# Minibinder design against a C40 family peptidase

The target is a C40 family peptidase from a Chitinophagales bacterium.

Target sequence: MPAKKIILILCLFLTAVKLSAQNPQPWWVTNPFIDSSAIKREVIADSILQFAKTFMYVPYVWGGATPEGGFDCSGFVRYVYKKFGIELPRTSGEQFDAGYPIPYVEAEKGDLILFTGMTPVFGTPAHVGIVISRDDQGFTFIHTASEKTGGVHISHSTDPSFYERFLEIRRVIIIPPQEK

Starting binder sequence: DREERIFEVVDRRGRRSPVRVVRERAPFAPDRIRFLVSYRGRHWLYVPDPGDDPDLESVVRLFVRLVVN

The two are predicted to dock like this:
Amino acid sequence: MPAKKIILILCLFLTAVKLSAQNPQPWWVTNPFIDSSAIKREVIADSILQFAKTFMYVPYVWGGATPEGGFDCSGFVRYVYKKFGIELPRTSGEQFDAGYPIPYVEAEKGDLILFTGMTPVFGTPAHVGIVISRDDQGFTFIHTASEKTGGVHISHSTDPSFYERFLEIRRVIIIPPQEK
Amino acid sequence: DREERIFEVVDRRGRRSPVRVVRERAPFAPDRIRFLVSYRGRHWLYVPDPGDDPDLESVVRLFVRLVVN
Repeated sequence: MPAKKIILILCLFLTAVKLSAQNPQPWWVTNPFIDSSAIKREVIADSILQFAKTFMYVPYVWGGATPEGGFDCSGFVRYVYKKFGIELPRTSGEQFDAGYPIPYVEAEKGDLILFTGMTPVFGTPAHVGIVISRDDQGFTFIHTASEKTGGVHISHSTDPSFYERFLEIRRVIIIPPQEK
Repeated sequence: DREERIFEVVDRRGRRSPVRVVRERAPFAPDRIRFLVSYRGRHWLYVPDPGDDPDLESVVRLFVRLVVN
């Protein structure tokens, strides 16, 4: 009697220990209500933003594409994402077509935020930044816009310079679907 | 709140193409109306002066005159 109980307890204990000793999947991989691609995107986006913030105050230079020579808006974004294997086109107009459009209420960190230029009637894409966070009013984003703004810096989408010019959010961090 | 229509426009060579026009409140300036125009894979934004709210047909006619023409 005691030997059969001990063997059963040890079998249950050994199976539990074996399962816990395996390299367990993170909780979000096995949870059917958690989109694991969104978690992976957030991890990549955190790394992108950490890298982007190392360029704070690098001067704005029209046509600039390097930290040594300075950045324009799309040159900064392209340079940052290239480190993570995400190749973006050179201009903000071309970056408007990168990835896929996201409704602004669904924007996440690491998405691109796009604005028109200062043209009052039928403006086209002319400015780009990287979304840092969403709040009740809009988004904070990192970018570089003009020589007067002191280079790479953080702005808010409701700032007077931007709130009428918001165009679209583009998701460029694309996680392939998991296959079984 | 959001209004969307597709118009067919004719360029000066006689070629027909769709124009998609979206009227909505500006996301970060909710007292303002904006028009997003899409044509041949490109996009334009029009924010009328305060107090102006032209209908979608008027926006398309203006777009044809200033952009398509």

Nothing here was measured in the laboratory; all structures and binding outcomes are computational predictions.

## Trial 1: Phe63Tyr

The binder's Phe63, in helix 1, rests against target Phe122, and this change adds a hydroxyl to its ring. The prediction for Phe63Tyr is weaker binding than the starting design, which remains the current lead. Tyr63 still touches Phe122, so the contacts do not explain the loss, though a polar group may be unwelcome in this nonpolar spot.

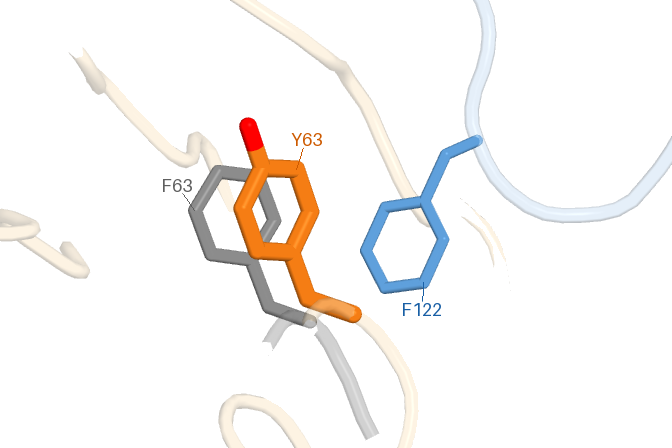
Phe63Tyr beside target Phe122, with the old side chain in gray, the new one in orange and the target in blue. In every panel, a dashed line is a polar contact in that particular model; the discussion ignores those that don't recur across predictions.

## Trial 2: Phe63Lys

The same binder ring that meets target Phe122 now gives way to a flexible, positively charged lysine. This change is expected to worsen binding greatly and is dropped. The variant cannot be placed on the target with confidence. Together with the tyrosine result, this suggests that position 63 needs a fully nonpolar side chain.

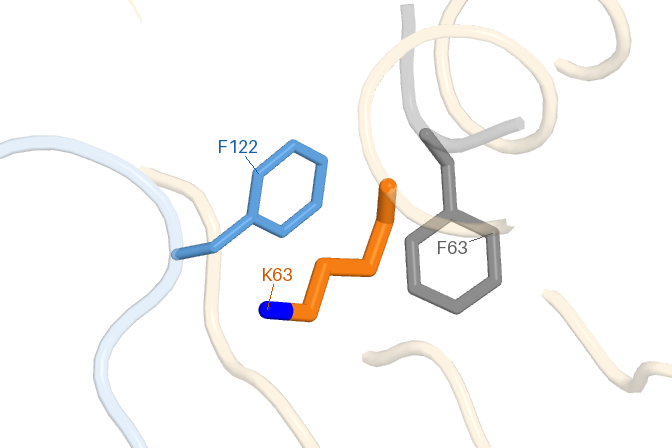
Phe63Lys beside target Phe122.

## Trial 3: Arg32Glu

Arg32, in a binder loop, forms a salt bridge with target Glu164, and glutamate reverses its charge. In the Arg32Glu variant, the modelled interaction is much weaker, so arginine stays. No reliable bound arrangement emerges, probably because an attraction has become a repulsion between acidic side chains.

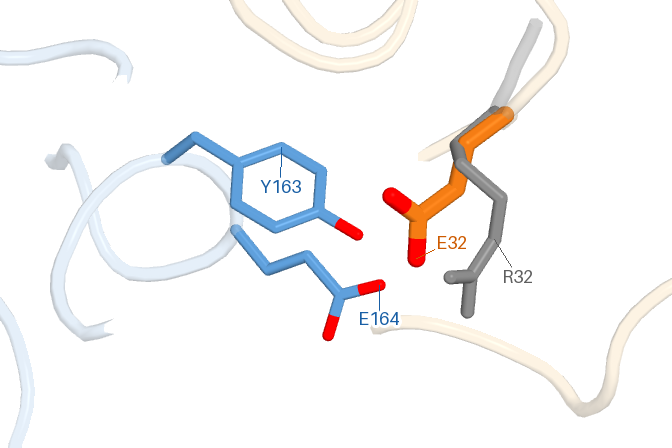
Arg32Glu laid onto the earlier design's pose, with target Tyr163 and Glu164.

## Trial 4: Trp44Tyr

Trp44, on binder strand 4, lies against target Phe122 and Thr124, and tyrosine offers a smaller aromatic ring. In short, Trp44Tyr is predicted to bind better, and it becomes the current lead. Tyr44 keeps the same partners. Its ring may fit this target loop more comfortably than the bulky indole, but the contacts alone do not show why it is favored.

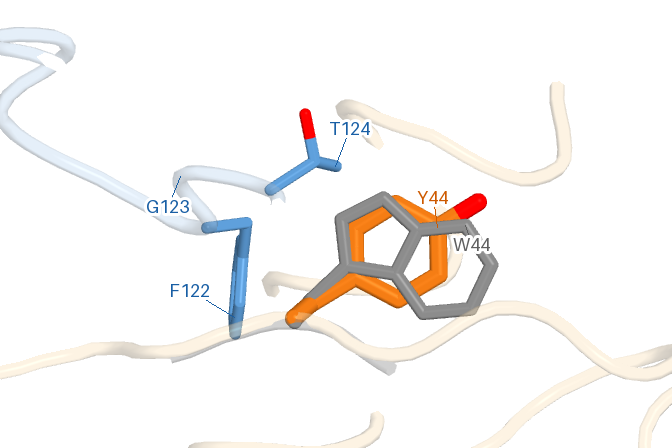
Trp44Tyr with target Phe122, Gly123 and Thr124.

## Trial 5: Ser38Glu

This change puts a negative charge on binder strand 3, where Ser38 has no lasting contact with the target. The variant's computed binding is stronger than that of the current lead, so Glu38 is carried forward with Tyr44. The glutamate makes no persistent target contact either. The gain is unexplained and could be indirect, perhaps through the binder's own fold.

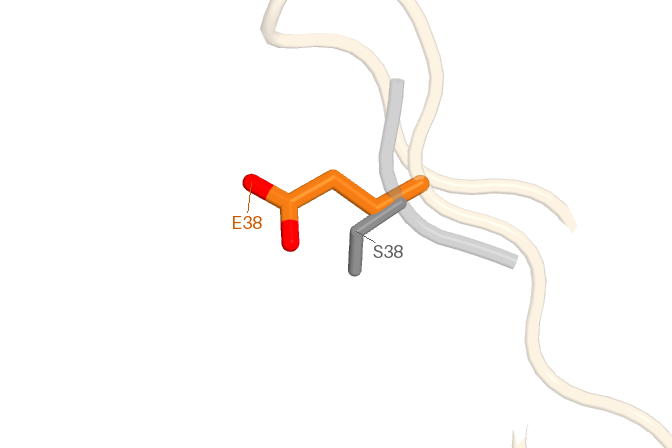
Ser38Glu, with no target residue close enough to be drawn.

## Trial 6: Arg25Gln

Arg25, on binder strand 2, does not consistently touch the target, and glutamine removes its charge. Predicted affinity comes out about level, and the current lead is kept. Gln25 also stays out of the interface, which suggests that this charge matters little for binding.

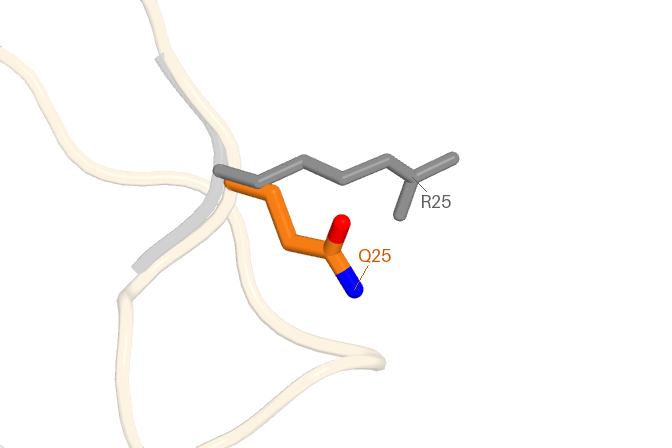
Arg25Gln, with no target residue near enough to show.

## Trial 7: Val21Ile

Val21, also on binder strand 2 and without a regular target partner, grows by a carbon to isoleucine. This change is expected to leave binding much as it is and is not adopted. Ile21 finds no partner either, so the added bulk probably has nothing on the target to act on.

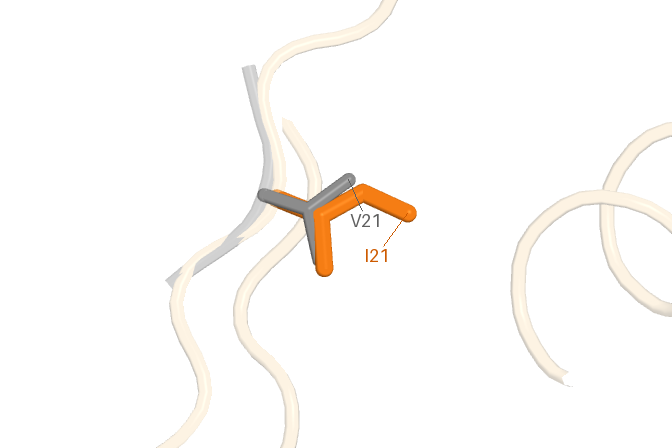
Val21Ile, with no target residue within drawing range.

## Trial 8: Ala26Met

Ala26, a binder loop residue with no stable target contact, becomes a long, flexible methionine. In the Ala26Met variant, the predicted interaction is strengthened, and the change joins Glu38 and Tyr44 in the current lead.

Met26 reaches target Tyr163 and Glu164, and neighboring contacts shift. Binder Phe28 gains target Arg134, Asp136 and Gln137 while leaving Ser157 and Phe166, and binder Ala29 loses target Tyr163. The benefit may come from the methionine's own packing, the resettled loop, or both.

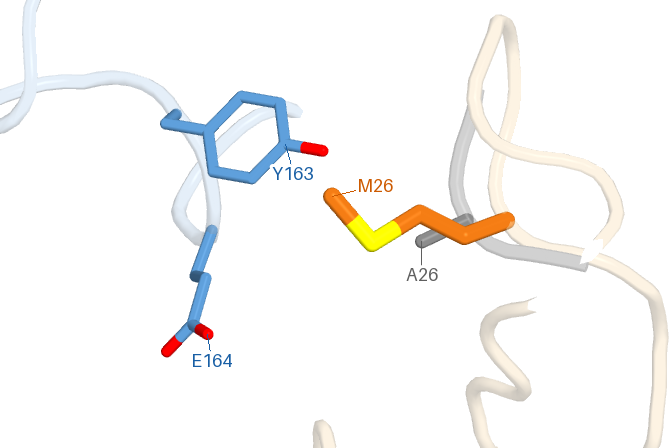
Ala26Met with target Tyr163 and Glu164.

## Trial 9: Leu45Val

Leu45, on binder strand 4, nestles against target Thr116, Arg165 and Leu167, while its backbone hydrogen-bonds to those of target Phe122 and Gly123. Valine is shorter and branches closer to the backbone. The verdict on Leu45Val is far worse predicted binding, so leucine stays.

Val45 keeps the backbone bonds but no longer reaches Arg165. Binder Arg34 also loses its hydrogen bond to the backbone of target Leu167, while binder Ala29 regains target Tyr163. Leucine's length seems necessary to fill this site.

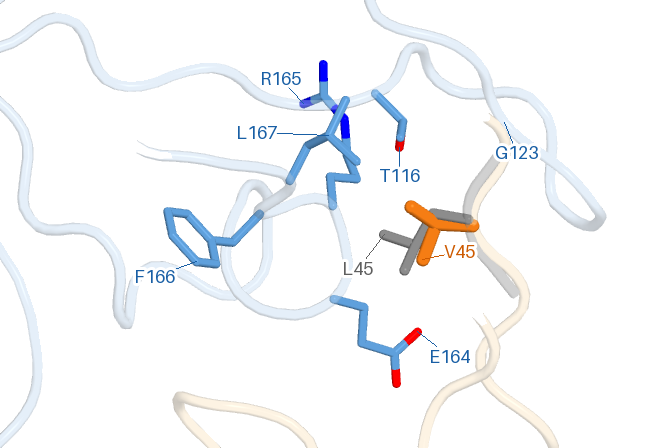
Leu45Val with target Thr116, Gly123, Glu164, Arg165, Phe166 and Leu167.

## Trial 10: Tyr44Leu

The binder's Tyr44, which sits against target Phe122 and Thr124, is exchanged for nonaromatic leucine. Modelled binding is weaker than that of the current lead, which keeps its tyrosine. Leu44 touches the same residues, but binder Leu66 loses contact with target Phe122. Since tyrosine outperforms both tryptophan and leucine, a flat ring of moderate size appears to suit this position.

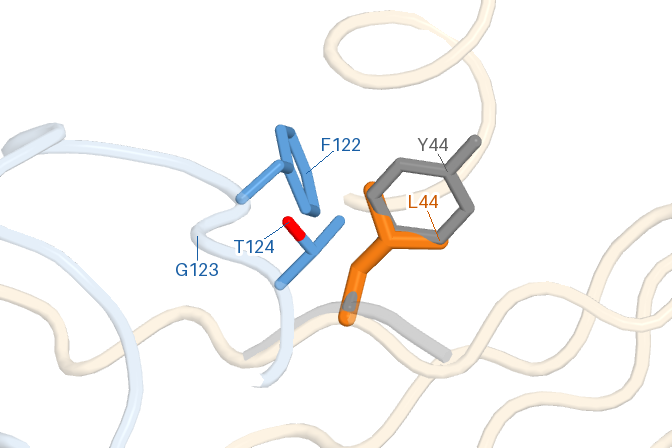
Tyr44Leu with target Phe122, Gly123 and Thr124.

## Trial 11: Val67Tyr

Val67, in binder helix 1, touches target Phe122 and is replaced by the much larger tyrosine. Predicted affinity goes down, and the change is set aside. Tyr67 still contacts Phe122 and adds a hydrogen bond to its backbone, but the backbone bond between binder Leu45 and Phe122 disappears. The larger ring may nudge the target loop away from strand 4, costing more than the new bond provides.

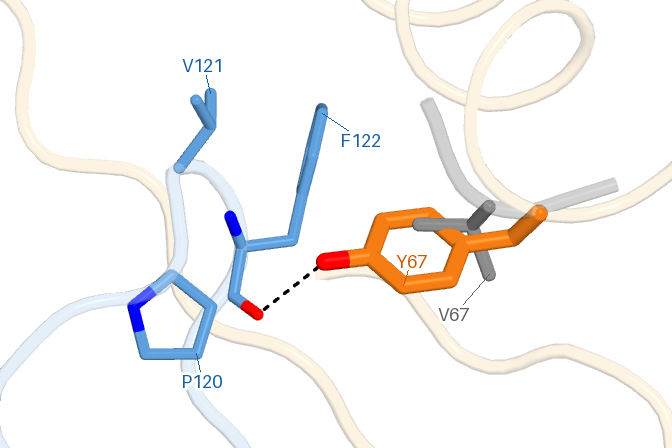
Val67Tyr with target Pro120, Val121 and Phe122.

## Trial 12: Pro27Gln

Pro27, in a binder loop, leans on target Tyr104 and Phe166, and glutamine is more flexible and polar. This change is expected to weaken binding sharply, so proline stays. Gln27 keeps only Tyr104, and binder Met26 loses target Tyr163 and Glu164, although binder Ala29 picks up Tyr163. Proline probably both packs against the aromatic rings and holds the loop in a shape that positions Met26.

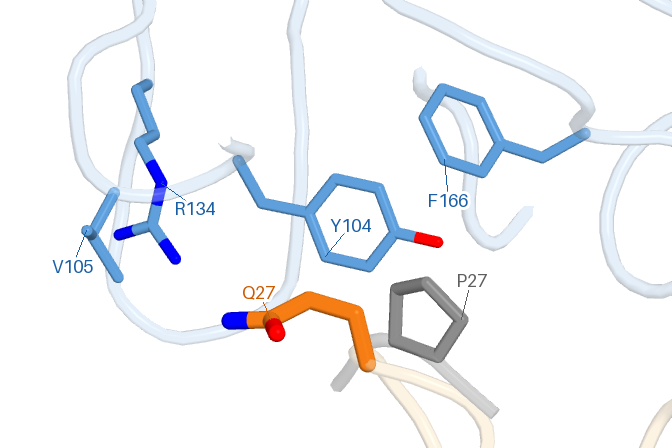
Pro27Gln with target Tyr104, Val105, Arg134 and Phe166.

## Trial 13: Val47Gln

In the current lead, loop residue Val47 rests against target Glu164, and this change makes it longer and polar. In the Val47Gln variant, the computed interaction is greatly weakened, and valine is retained.

Gln47 still touches Glu164, and binder His43 gains a hydrogen bond to target Asp97. However, binder Met26 loses target Glu164, and binder Phe28 loses target Arg134. The longer side chain may unsettle the packing of their loop.

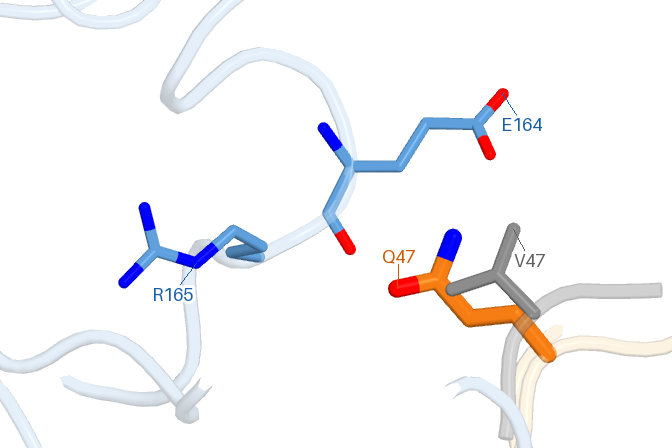
Val47Gln with target Glu164 and Arg165.

## Trial 14: Phe28Tyr

Phe28, in a binder loop, contacts target Tyr104, Arg134, Asp136, Gln137, Gly138 and Phe139, and here it gains a hydroxyl. In brief, Phe28Tyr brings little predicted difference in binding, and the current lead stands. Tyr28 keeps all these partners. This partly polar patch seems to accommodate the hydroxyl without rewarding it.

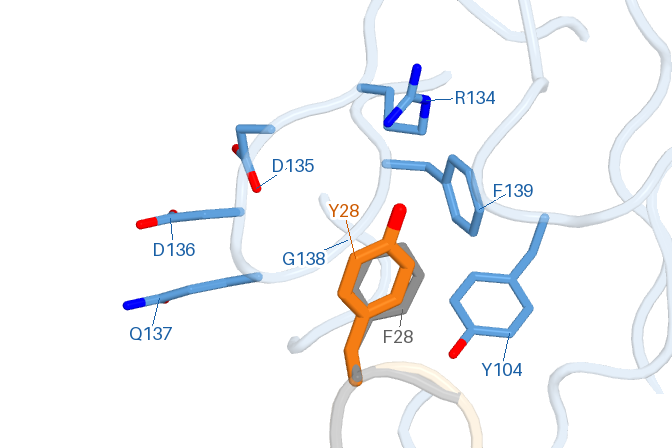
Phe28Tyr with target Tyr104 and Arg134 through Phe139.

## Trial 15: Val47Lys

Lysine replaces binder Val47, putting a positive charge where valine touches target Glu164. The variant's predicted binding is far weaker than that of the current lead, and it is not kept.

Lys47 contacts Glu164 and hydrogen-bonds to its backbone, but no salt bridge appears. Binder Met26 loses target Tyr163, binder Phe28 loses target Arg134, and binder Leu45 loses its backbone bond to target Phe122. As with glutamine, a long polar side chain seems to disturb the surrounding interface.

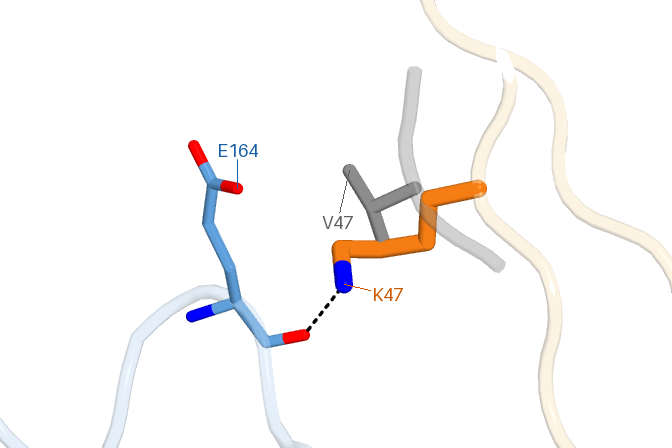
Val47Lys beside target Glu164.

## Final design: Ala26Met+Ser38Glu+Trp44Tyr

The best design overall is Ala26Met+Ser38Glu+Trp44Tyr. It is predicted to bind far better than the starting design, and its interface is modelled with confidence.

Final binder sequence: DREERIFEVVDRRGRRSPVRVVRERMPFAPDRIRFLVEYRGRHYLYVPDPGDDPDLESVVRLFVRLVVN

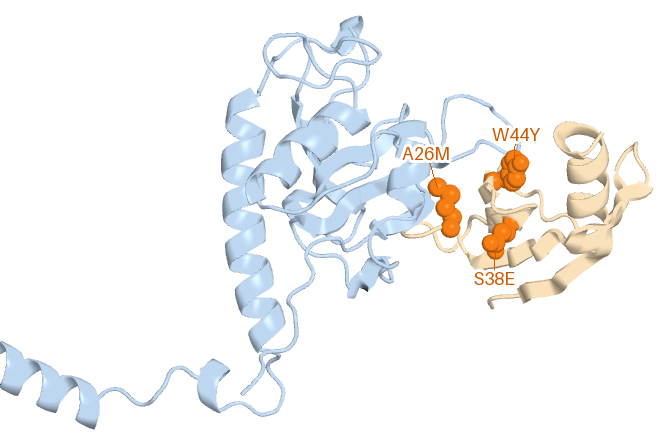
The whole final complex, with the target in pale blue, the binder in pale orange and the side chains that differ from the start as orange spheres.

## What this target wants from a binder

The predictions favor a largely nonpolar cradle around target Phe122, formed by binder Val37, Tyr44, Tyr46, Val59, Leu62, Phe63, Leu66 and Val67. Among the residues tried, tyrosine does best at 44, phenylalanine at 63 and compact valine at 67. Next to them, binder Leu45 pairs its backbone with the target loop and has the length to reach target Arg165.

Around target Tyr163 and Glu164, the favored binder has methionine at 26, positively charged arginine at 32 and a small nonpolar residue at 47. Against target Tyr104, it has rigid proline at 27 and either phenylalanine or tyrosine at 28. Outside the direct contacts, binder Glu38 is favored for unclear reasons, while the changes tried at 21 and 25 make little difference.

The predictions argue against giving the binder polar groups at 63, negative charge at 32, a shorter side chain at 45, a flexible polar residue at 27 or a bulky ring at 67. They also disfavor long polar residues at 47, even when the charge looks complementary. A new hydrogen bond is a poor guide to predicted binding when existing packing or backbone pairing is lost along with it.